# Mutating a minibinder against a bacterial HIT domain-containing protein

The target is a bacterial HIT domain-containing protein: MIDFNQIPKERIIFNNELFFIIKDKFPVSPGHLLIISKGIKKDFFELSLEEKEKLPKMIDKAKQLIKQEYNPDGYNIGMNCGDSAGQTVFHFHCHIIPRYKGDMDNPRGGVRGVIPSKRKY

Starting binder: MSKKYTARALITIYRKGEGGMVDMQLMEPMEGEAKDEKELEKFLEEALKKAEKIVKKLEKKLGSKDWIYVVDLFLEDEEGNLYHVAEIER

Folding the sequences together gives this model.
């Protein structure tokens, strides 16, 4: 039974014509959000020109939403494009992962850590 | 008088034990009309069945032993309001 008087707000925290933003069900860190295209697109490279032009504002919006509830010291922002990059079911999503001082011993390298032996420098 | 709706479903896949999302799939949006709550419930039940078929296809491809599949079903009205109407974990 569906109750239209109950708007589920816990998962979806922003919505427009091109994207929606949801909370990750199993977050990597407190406040981890996903930006998801409404259009059926495999990855970033399949996004339309309009979607690509609007994505940075969605990232800014996601940061704003995170800061309403959390106080992160930094962020990692990333997308998986293709199976060799870890994509197993193909739909565009952009991770916004808040970072907090002390959440790992040596965070140097950041996104280089997609190949763990190459992260440190 | 009938109103137009779009049903959307997001299927997210999580690894058991380790957590973290490993991928997702969006169901092809399903468009329909409903004049009352009864017709709307029927429309949403049809959308959920479509989403469950996608999960079964993914289970055949990836297996079910190591993975958690979450279906989030949404209803979008003519004004663009998006309602989260169901969440199912398998």
């Amino acid at each position: 039974m569906i109750d239209f008087n109950q708007i589920p707000k816990e998962r979806i925290i922003f919505n427009n014509e091109l994207f929606f933003i949801i909370k990750d069900k199993f977050p990597v860190s407190p406040g981890h959000l996903l930006i998801i295209s409404k259009g059926i697109k495999k990855d970033f490279f399949e996004l339309s020109l309009e979607e690509k032009e609007k994505l940075p504002k969605m990232i800014d919006k996601a940061k704003q939403l995170i800061k309403q509830e959390y106080n992160p010291d930094g962020y990692n922002i990333g997308m998986n494009c293709g199976d060799s990059a870890g994509q197993t079911v193909f739909h565009f999503h952009c991770h916004i992962i808040p970072r907090y001082k002390g959440d790992m011993d040596n965070p140097r390298g950041g996104v280089r850590g997609v190949i763990p032996s190459k992260r440190k420098y | 008088m009938s109103k137009k709706y779009t049903a959307r479903a997001l299927i997210t896949i999580y690894r058991k034990g380790e957590g973290g999302m490993v991928d997702m799939q969006l169901m092809e949006p399903m468009e329909g009309e409903a004049k009352d709550e009864k017709e709307l419930e029927k429309f949403l039940e049809e959308a959920l069945k479509k989403a469950e078929k996608i999960v079964k296809k993914l289970e055949k491809k990836l297996g079910s032993k190591d993975w958690i599949y979450v279906v989030d079903l949404f209803l979008e009205d003519e004004e663009g309001n998006l309602y989260h109407v169901a969440e199912i974990e398998r």

All structures and binding outcomes here are computed predictions, not measurements.

## Step 1: E87D

What does shortening the acid at binder position 87, on strand 5, do?

Result: E87D is predicted to be harmless, and the parent, the best design so far, stays. Either acid forms a salt bridge with target K25.

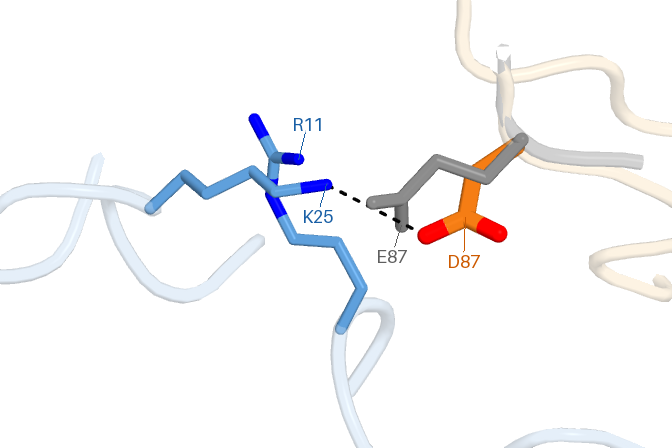
E87D, with the old side chain gray, the new one orange, and target R11 and K25 blue. Only one of the repeated predictions is pictured each time, with dashes for its possible hydrogen bonds; only those that persist from model to model count as bonds in the text.

## Step 2: G19P

How does proline compare with glycine in this binder loop?

Result: G19P ranks better and is carried forward. Glycine only grazes target F26, whereas proline rests against target V28 and may also stiffen the loop.

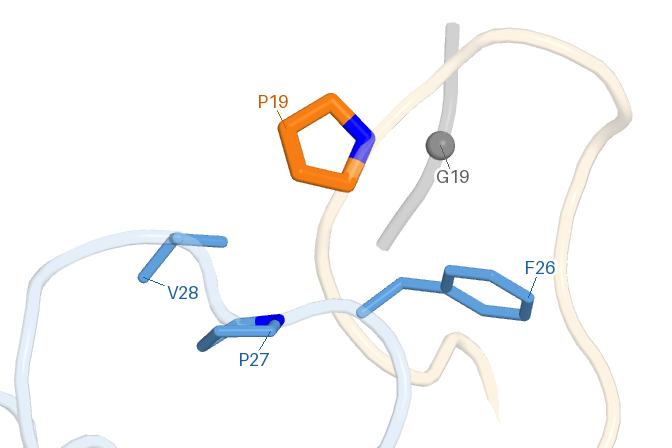
G19P beside target F26, P27 and V28.

## Step 3: R8K

What happens when lysine replaces arginine on binder strand 1?

Result: R8K ranks far worse and is dropped. Arginine lies against target K38 despite their like charges. The mutant cannot be placed reliably, so contacts offer no explanation.

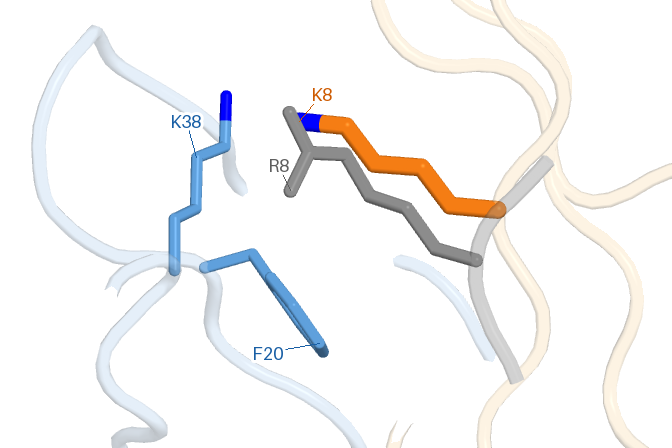
R8K near target F20 and K38.

## Step 4: P19G and L26F

How does restoring the loop glycine combine with phenylalanine on binder strand 2?

Result: The pair is predicted to be harmful, so the parent stays. Position 19 loses target V28, while position 26 trades target K38 and I40 for F20 and I36. Either mutation could contribute.

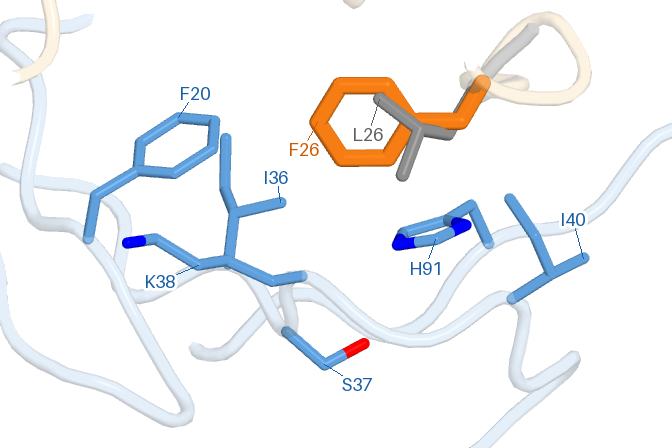
L26F among target F20, I36, K38, I40 and H91.

## Step 5: Q25W

What does a bulky aromatic do at binder position 25, on strand 2?

Result: Q25W ranks about level and is not kept. Like glutamine, tryptophan touches target V89, its ring finding no additional partner.

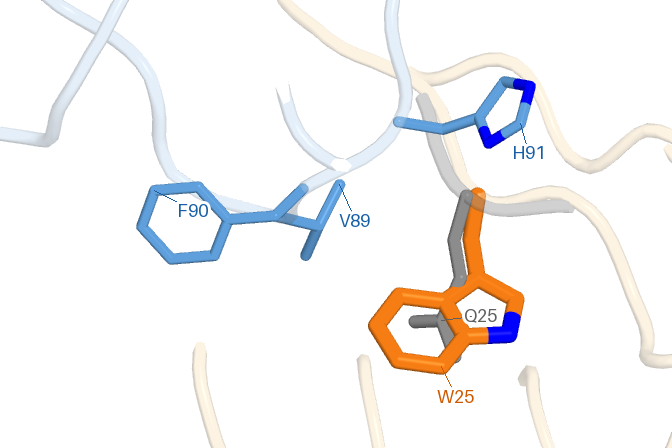
Q25W beside target V89, F90 and H91.

## Step 6: Q25I and I54V

How does isoleucine fare there, alongside valine in binder helix 1?

Result: The pair is predicted to be helpful and becomes the parent. Nonpolar isoleucine may suit target V89 better than glutamine does. Position 54 has no lasting target contact either way, but I54V could act through the fold.

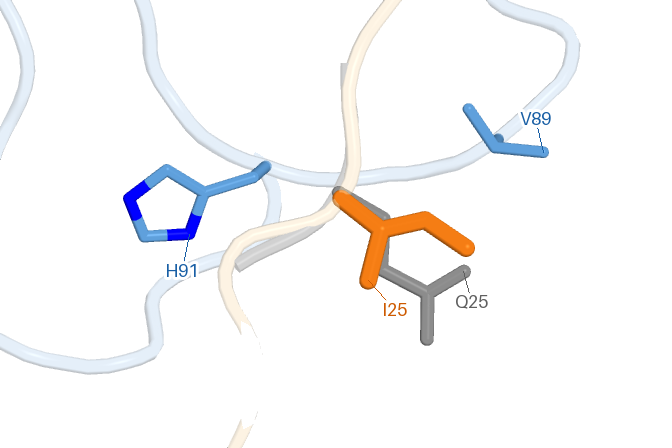
Q25I with target V89 and H91.

## Step 7: Y14R and E41R

What follows from placing arginines on binder strand 1 and helix 1?

Result: The design ranks worse and is discarded. Position 14 keeps target F26 but loses tyrosine's hydrogen bonds to target D24 and the K25 backbone, a plausible cost. Position 41 also moves from target M1 to I2 and F4, leaving the cause uncertain.

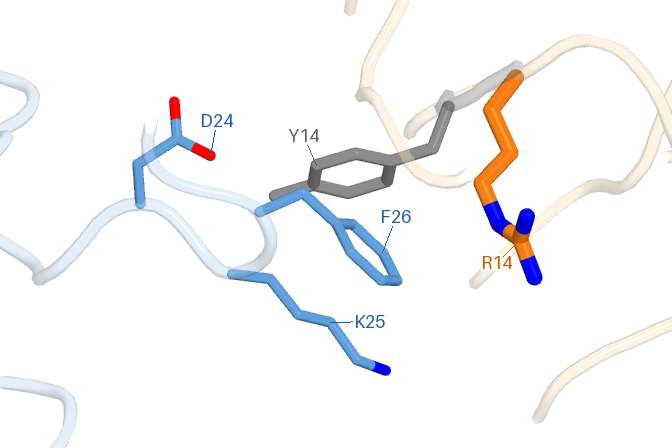
Y14R beside target D24, K25 and F26.

## Step 8: L26F

What does phenylalanine at binder position 26 do alone?

Result: L26F is predicted to be harmful, so leucine stays. The ring retains target K38, I40 and H91 and adds F20, but binder R8 loses its packing against target K38. The site may be too tight for an aromatic.

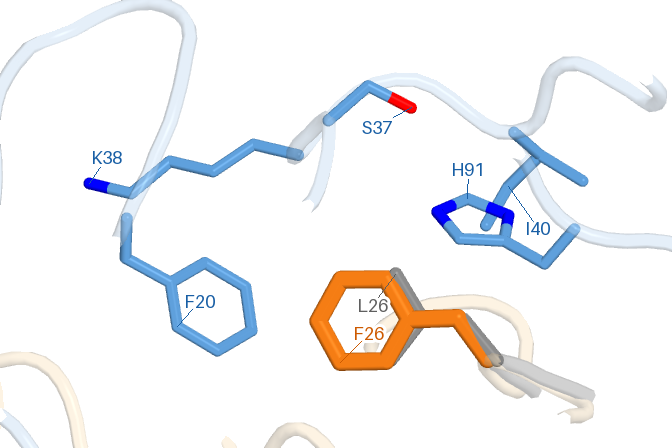
L26F amid target F20, K38, I40 and H91.

## Step 9: M24Y

How does tyrosine compare with methionine on binder strand 2?

Result: M24Y ranks far worse and is dropped. Tyrosine keeps target I36, H91 and H93 and adds hydrogen bonds to the target's S37 and F92 backbone. However, binder D23 stops packing against target Q87 and T88, suggesting that the ring displaces its neighbour.

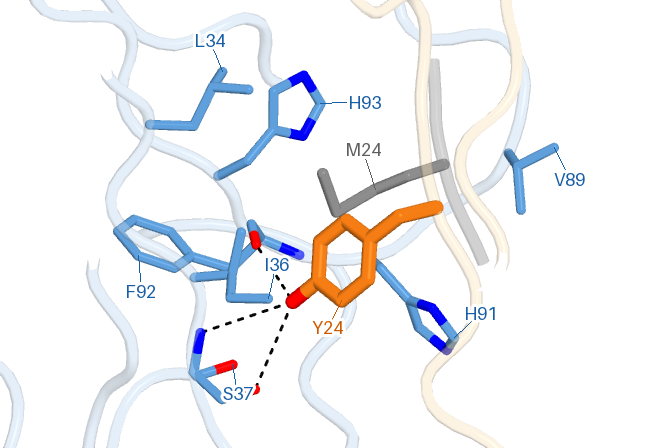
M24Y among target I36, S37, H91, F92 and H93.

## Step 10: E87Y

What if the acid at binder position 87 becomes aromatic?

Result: E87Y is predicted to be very harmful, and glutamate stays. Tyrosine touches target P8 and hydrogen-bonds to K25, apparently poor compensation for losing salt bridges to target R11 and K25.

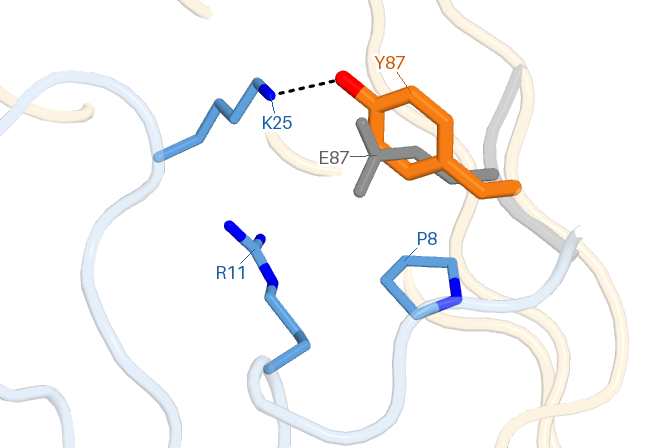
E87Y near target P8, R11 and K25.

## Step 11: L26Y, L44F and L58M

What comes of replacing leucines on binder strand 2 and helix 1?

Result: The combination ranks far worse and is set aside. Binder Y26 adds target F20, binder F44 keeps target I2 but loses F4, and binder M58 settles against target V89. The ring at 26 recalls step 8, though no mutation is isolated.

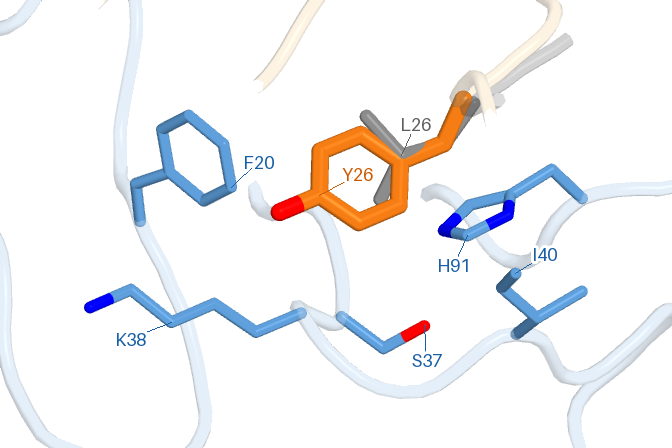
L26Y with target F20, K38, I40 and H91.

## Step 12: R8T and M21P

How do threonine on binder strand 1 and another loop proline fare together?

Result: They rank worse, leaving the parent unchanged. Position 8 loses target K38. Position 21 gives up its backbone hydrogen bond to target D24, as expected for proline, which lacks an amide hydrogen.

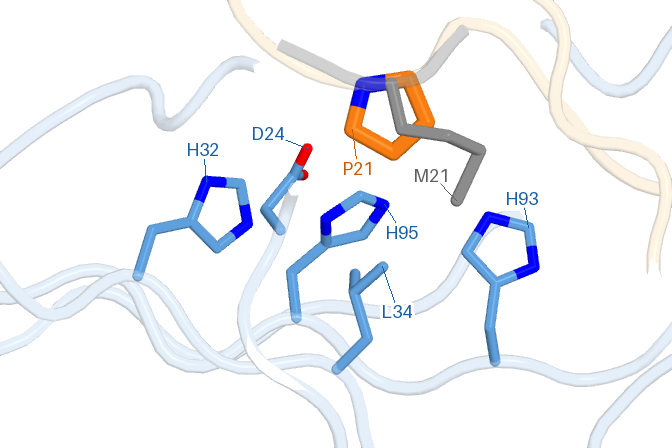
M21P near target D24, L34, H93 and H95.

## Step 13: E87L

What does an aliphatic side chain do at binder position 87?

Result: E87L is predicted to be harmful and is dropped. Leucine only brushes target K25 and forms neither salt bridge. Together with the aspartate and tyrosine variants, this suggests that negative charge matters here.

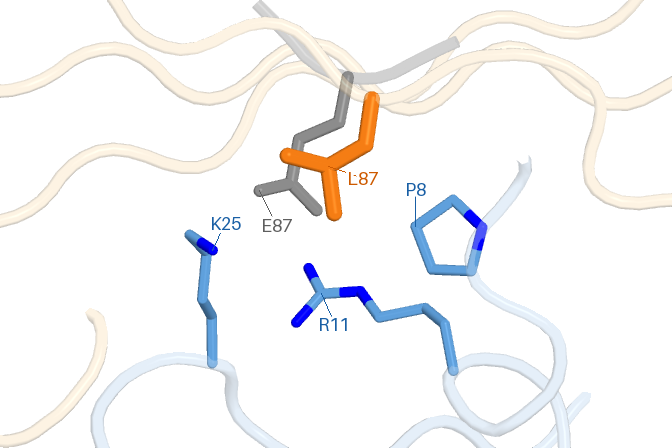
E87L beside target P8, R11 and K25.

## Step 14: D23W and M24N

What happens when adjacent residues on binder strand 2 grow and shrink?

Result: The pair ranks worse and is not kept. The binder shifts on the target. Position 23 loses target Q87, T88 and V89, while position 24 loses its firm packing and its backbone hydrogen bond with target H91. The two effects cannot be separated.

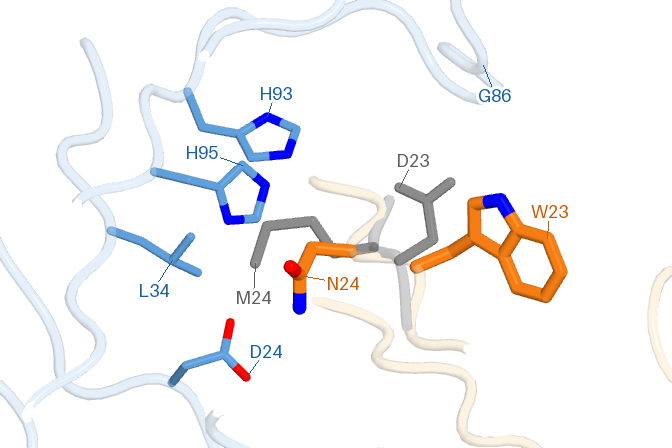
D23W and M24N near target D24, L34, H93 and H95, with the old binder laid onto the new pose.

## Step 15: M21P

What does proline at binder position 21 do by itself?

Result: M21P is predicted to be harmless, and the parent stays. Proline keeps target L34 and swaps H93 for packing against D24 and H95, perhaps offsetting the lost hydrogen bond. This points to R8T as the liability in step 12.

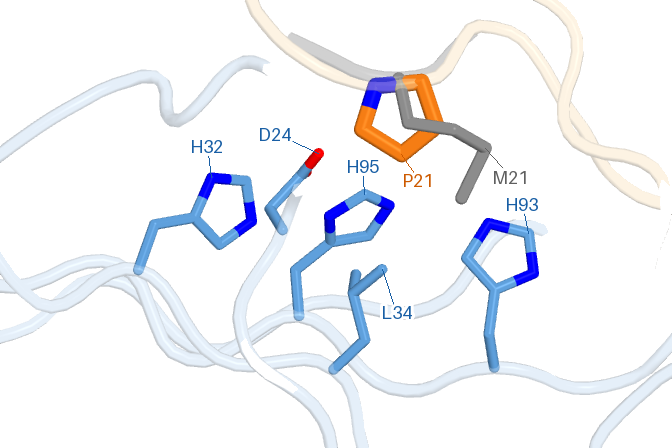
M21P among target D24, L34, H93 and H95.

## Step 16: M21V

How does valine fare in the same place?

Result: M21V ranks better and joins the parent. Valine gives up target H93, retains L34 and packs against D24. Unlike proline, it also preserves the backbone hydrogen bond to target D24, which may explain its advantage.

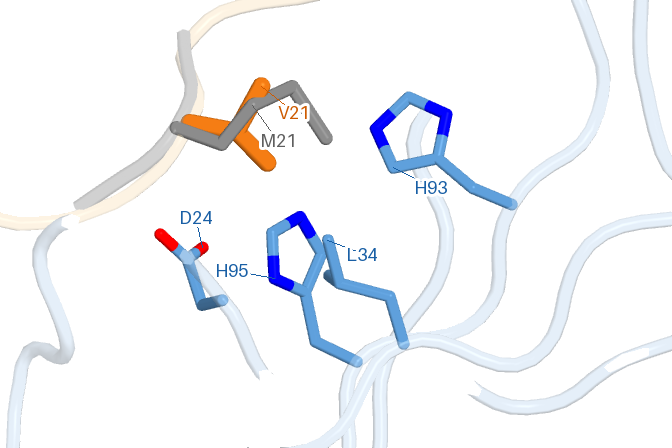
M21V with target D24, L34, H93 and H95.

## Step 17: M24Q, E41K and H84E

How does glutamine on binder strand 2 combine with charge changes on helix 1 and strand 5?

Result: The set is predicted to be very harmful and is discarded. Binder Q24 keeps its backbone bond with target H91 but loses packing against I36 and H91. Position 41 moves from target M1 to F4. Binder E84 gains a salt bridge to target R11 but loses I12. Lost nonpolar contact may matter, but no single mutation can be blamed.

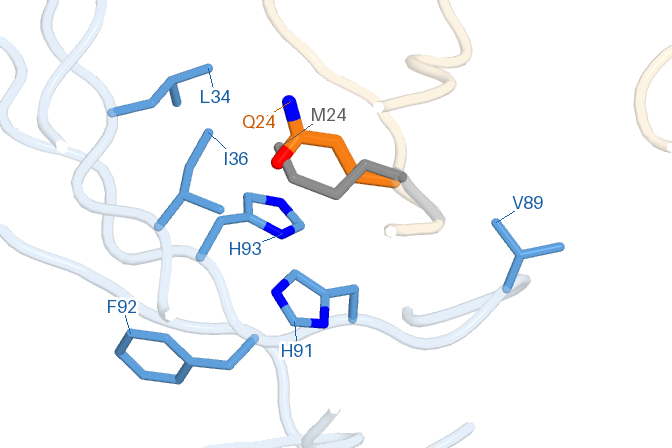
M24Q beside target I36, H91 and H93.

## Step 18: T12S, D23A and M24Q

What if that glutamine instead accompanies smaller residues on binder strands 1 and 2?

Result: The design ranks better and is kept. Position 23 exchanges target Q87, T88 and V89 for F90, which binder I25 now also touches. Binder Q24 holds the target's H91 backbone and H93, and position 12 still has no stable contact. The nonpolar contact with target F90 may outweigh aspartate's lost hydrogen bonds, though the credit belongs to the whole set.

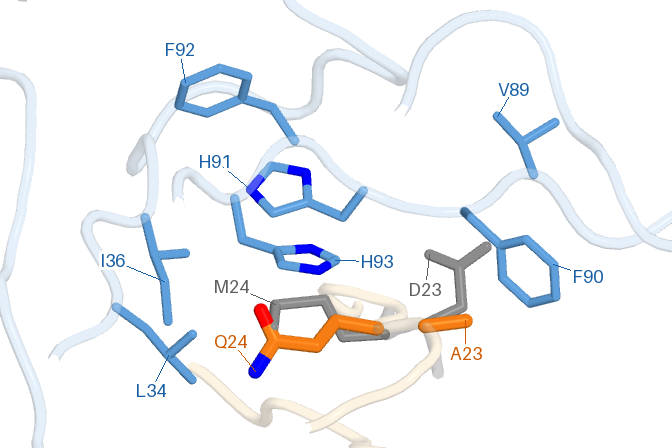
D23A and M24Q near target V89, F90, H91 and H93.

## The final design

The best design carries T12S, G19P, M21V, D23A, M24Q, Q25I and I54V. It ranks far better than the start, with a confidently predicted interface.

Final binder: MSKKYTARALISIYRKGEPGVVAQILMEPMEGEAKDEKELEKFLEEALKKAEKVVKKLEKKLGSKDWIYVVDLFLEDEEGNLYHVAEIER

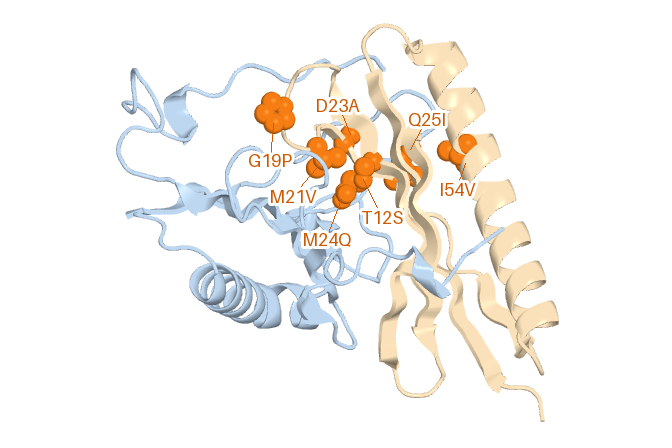
The final complex, with the target pale blue, the binder pale orange and side chains that differ from the start as orange spheres.

## What this target wants from a binder

The predictions favor an acid at binder position 87, facing target R11 and K25, and arginine at 8, against target K38. In the loop they favor compact nonpolar residues: proline at 19 against target V28, and valine at 21 against target D24 and L34. Tyrosine at 14, spanning target D24 to F26, looks worth retaining, though it is never changed alone.

Along strand 2, they favor backbone pairing between position 24 and target H91, with leucine at 26 against target K38, I40 and H91. Alanine at 23 and isoleucine at 25, both touching target F90, are supported only in combinations, as is glutamine at 24. Binder F74 and L82 cover target I12 and F20 but remain untested.

The predictions argue against aromatics at 24 and 26, uncharged residues at 87, and even a conservative lysine at 8. Extra contacts alone do not ensure a better rank, particularly when a neighbouring residue loses its own.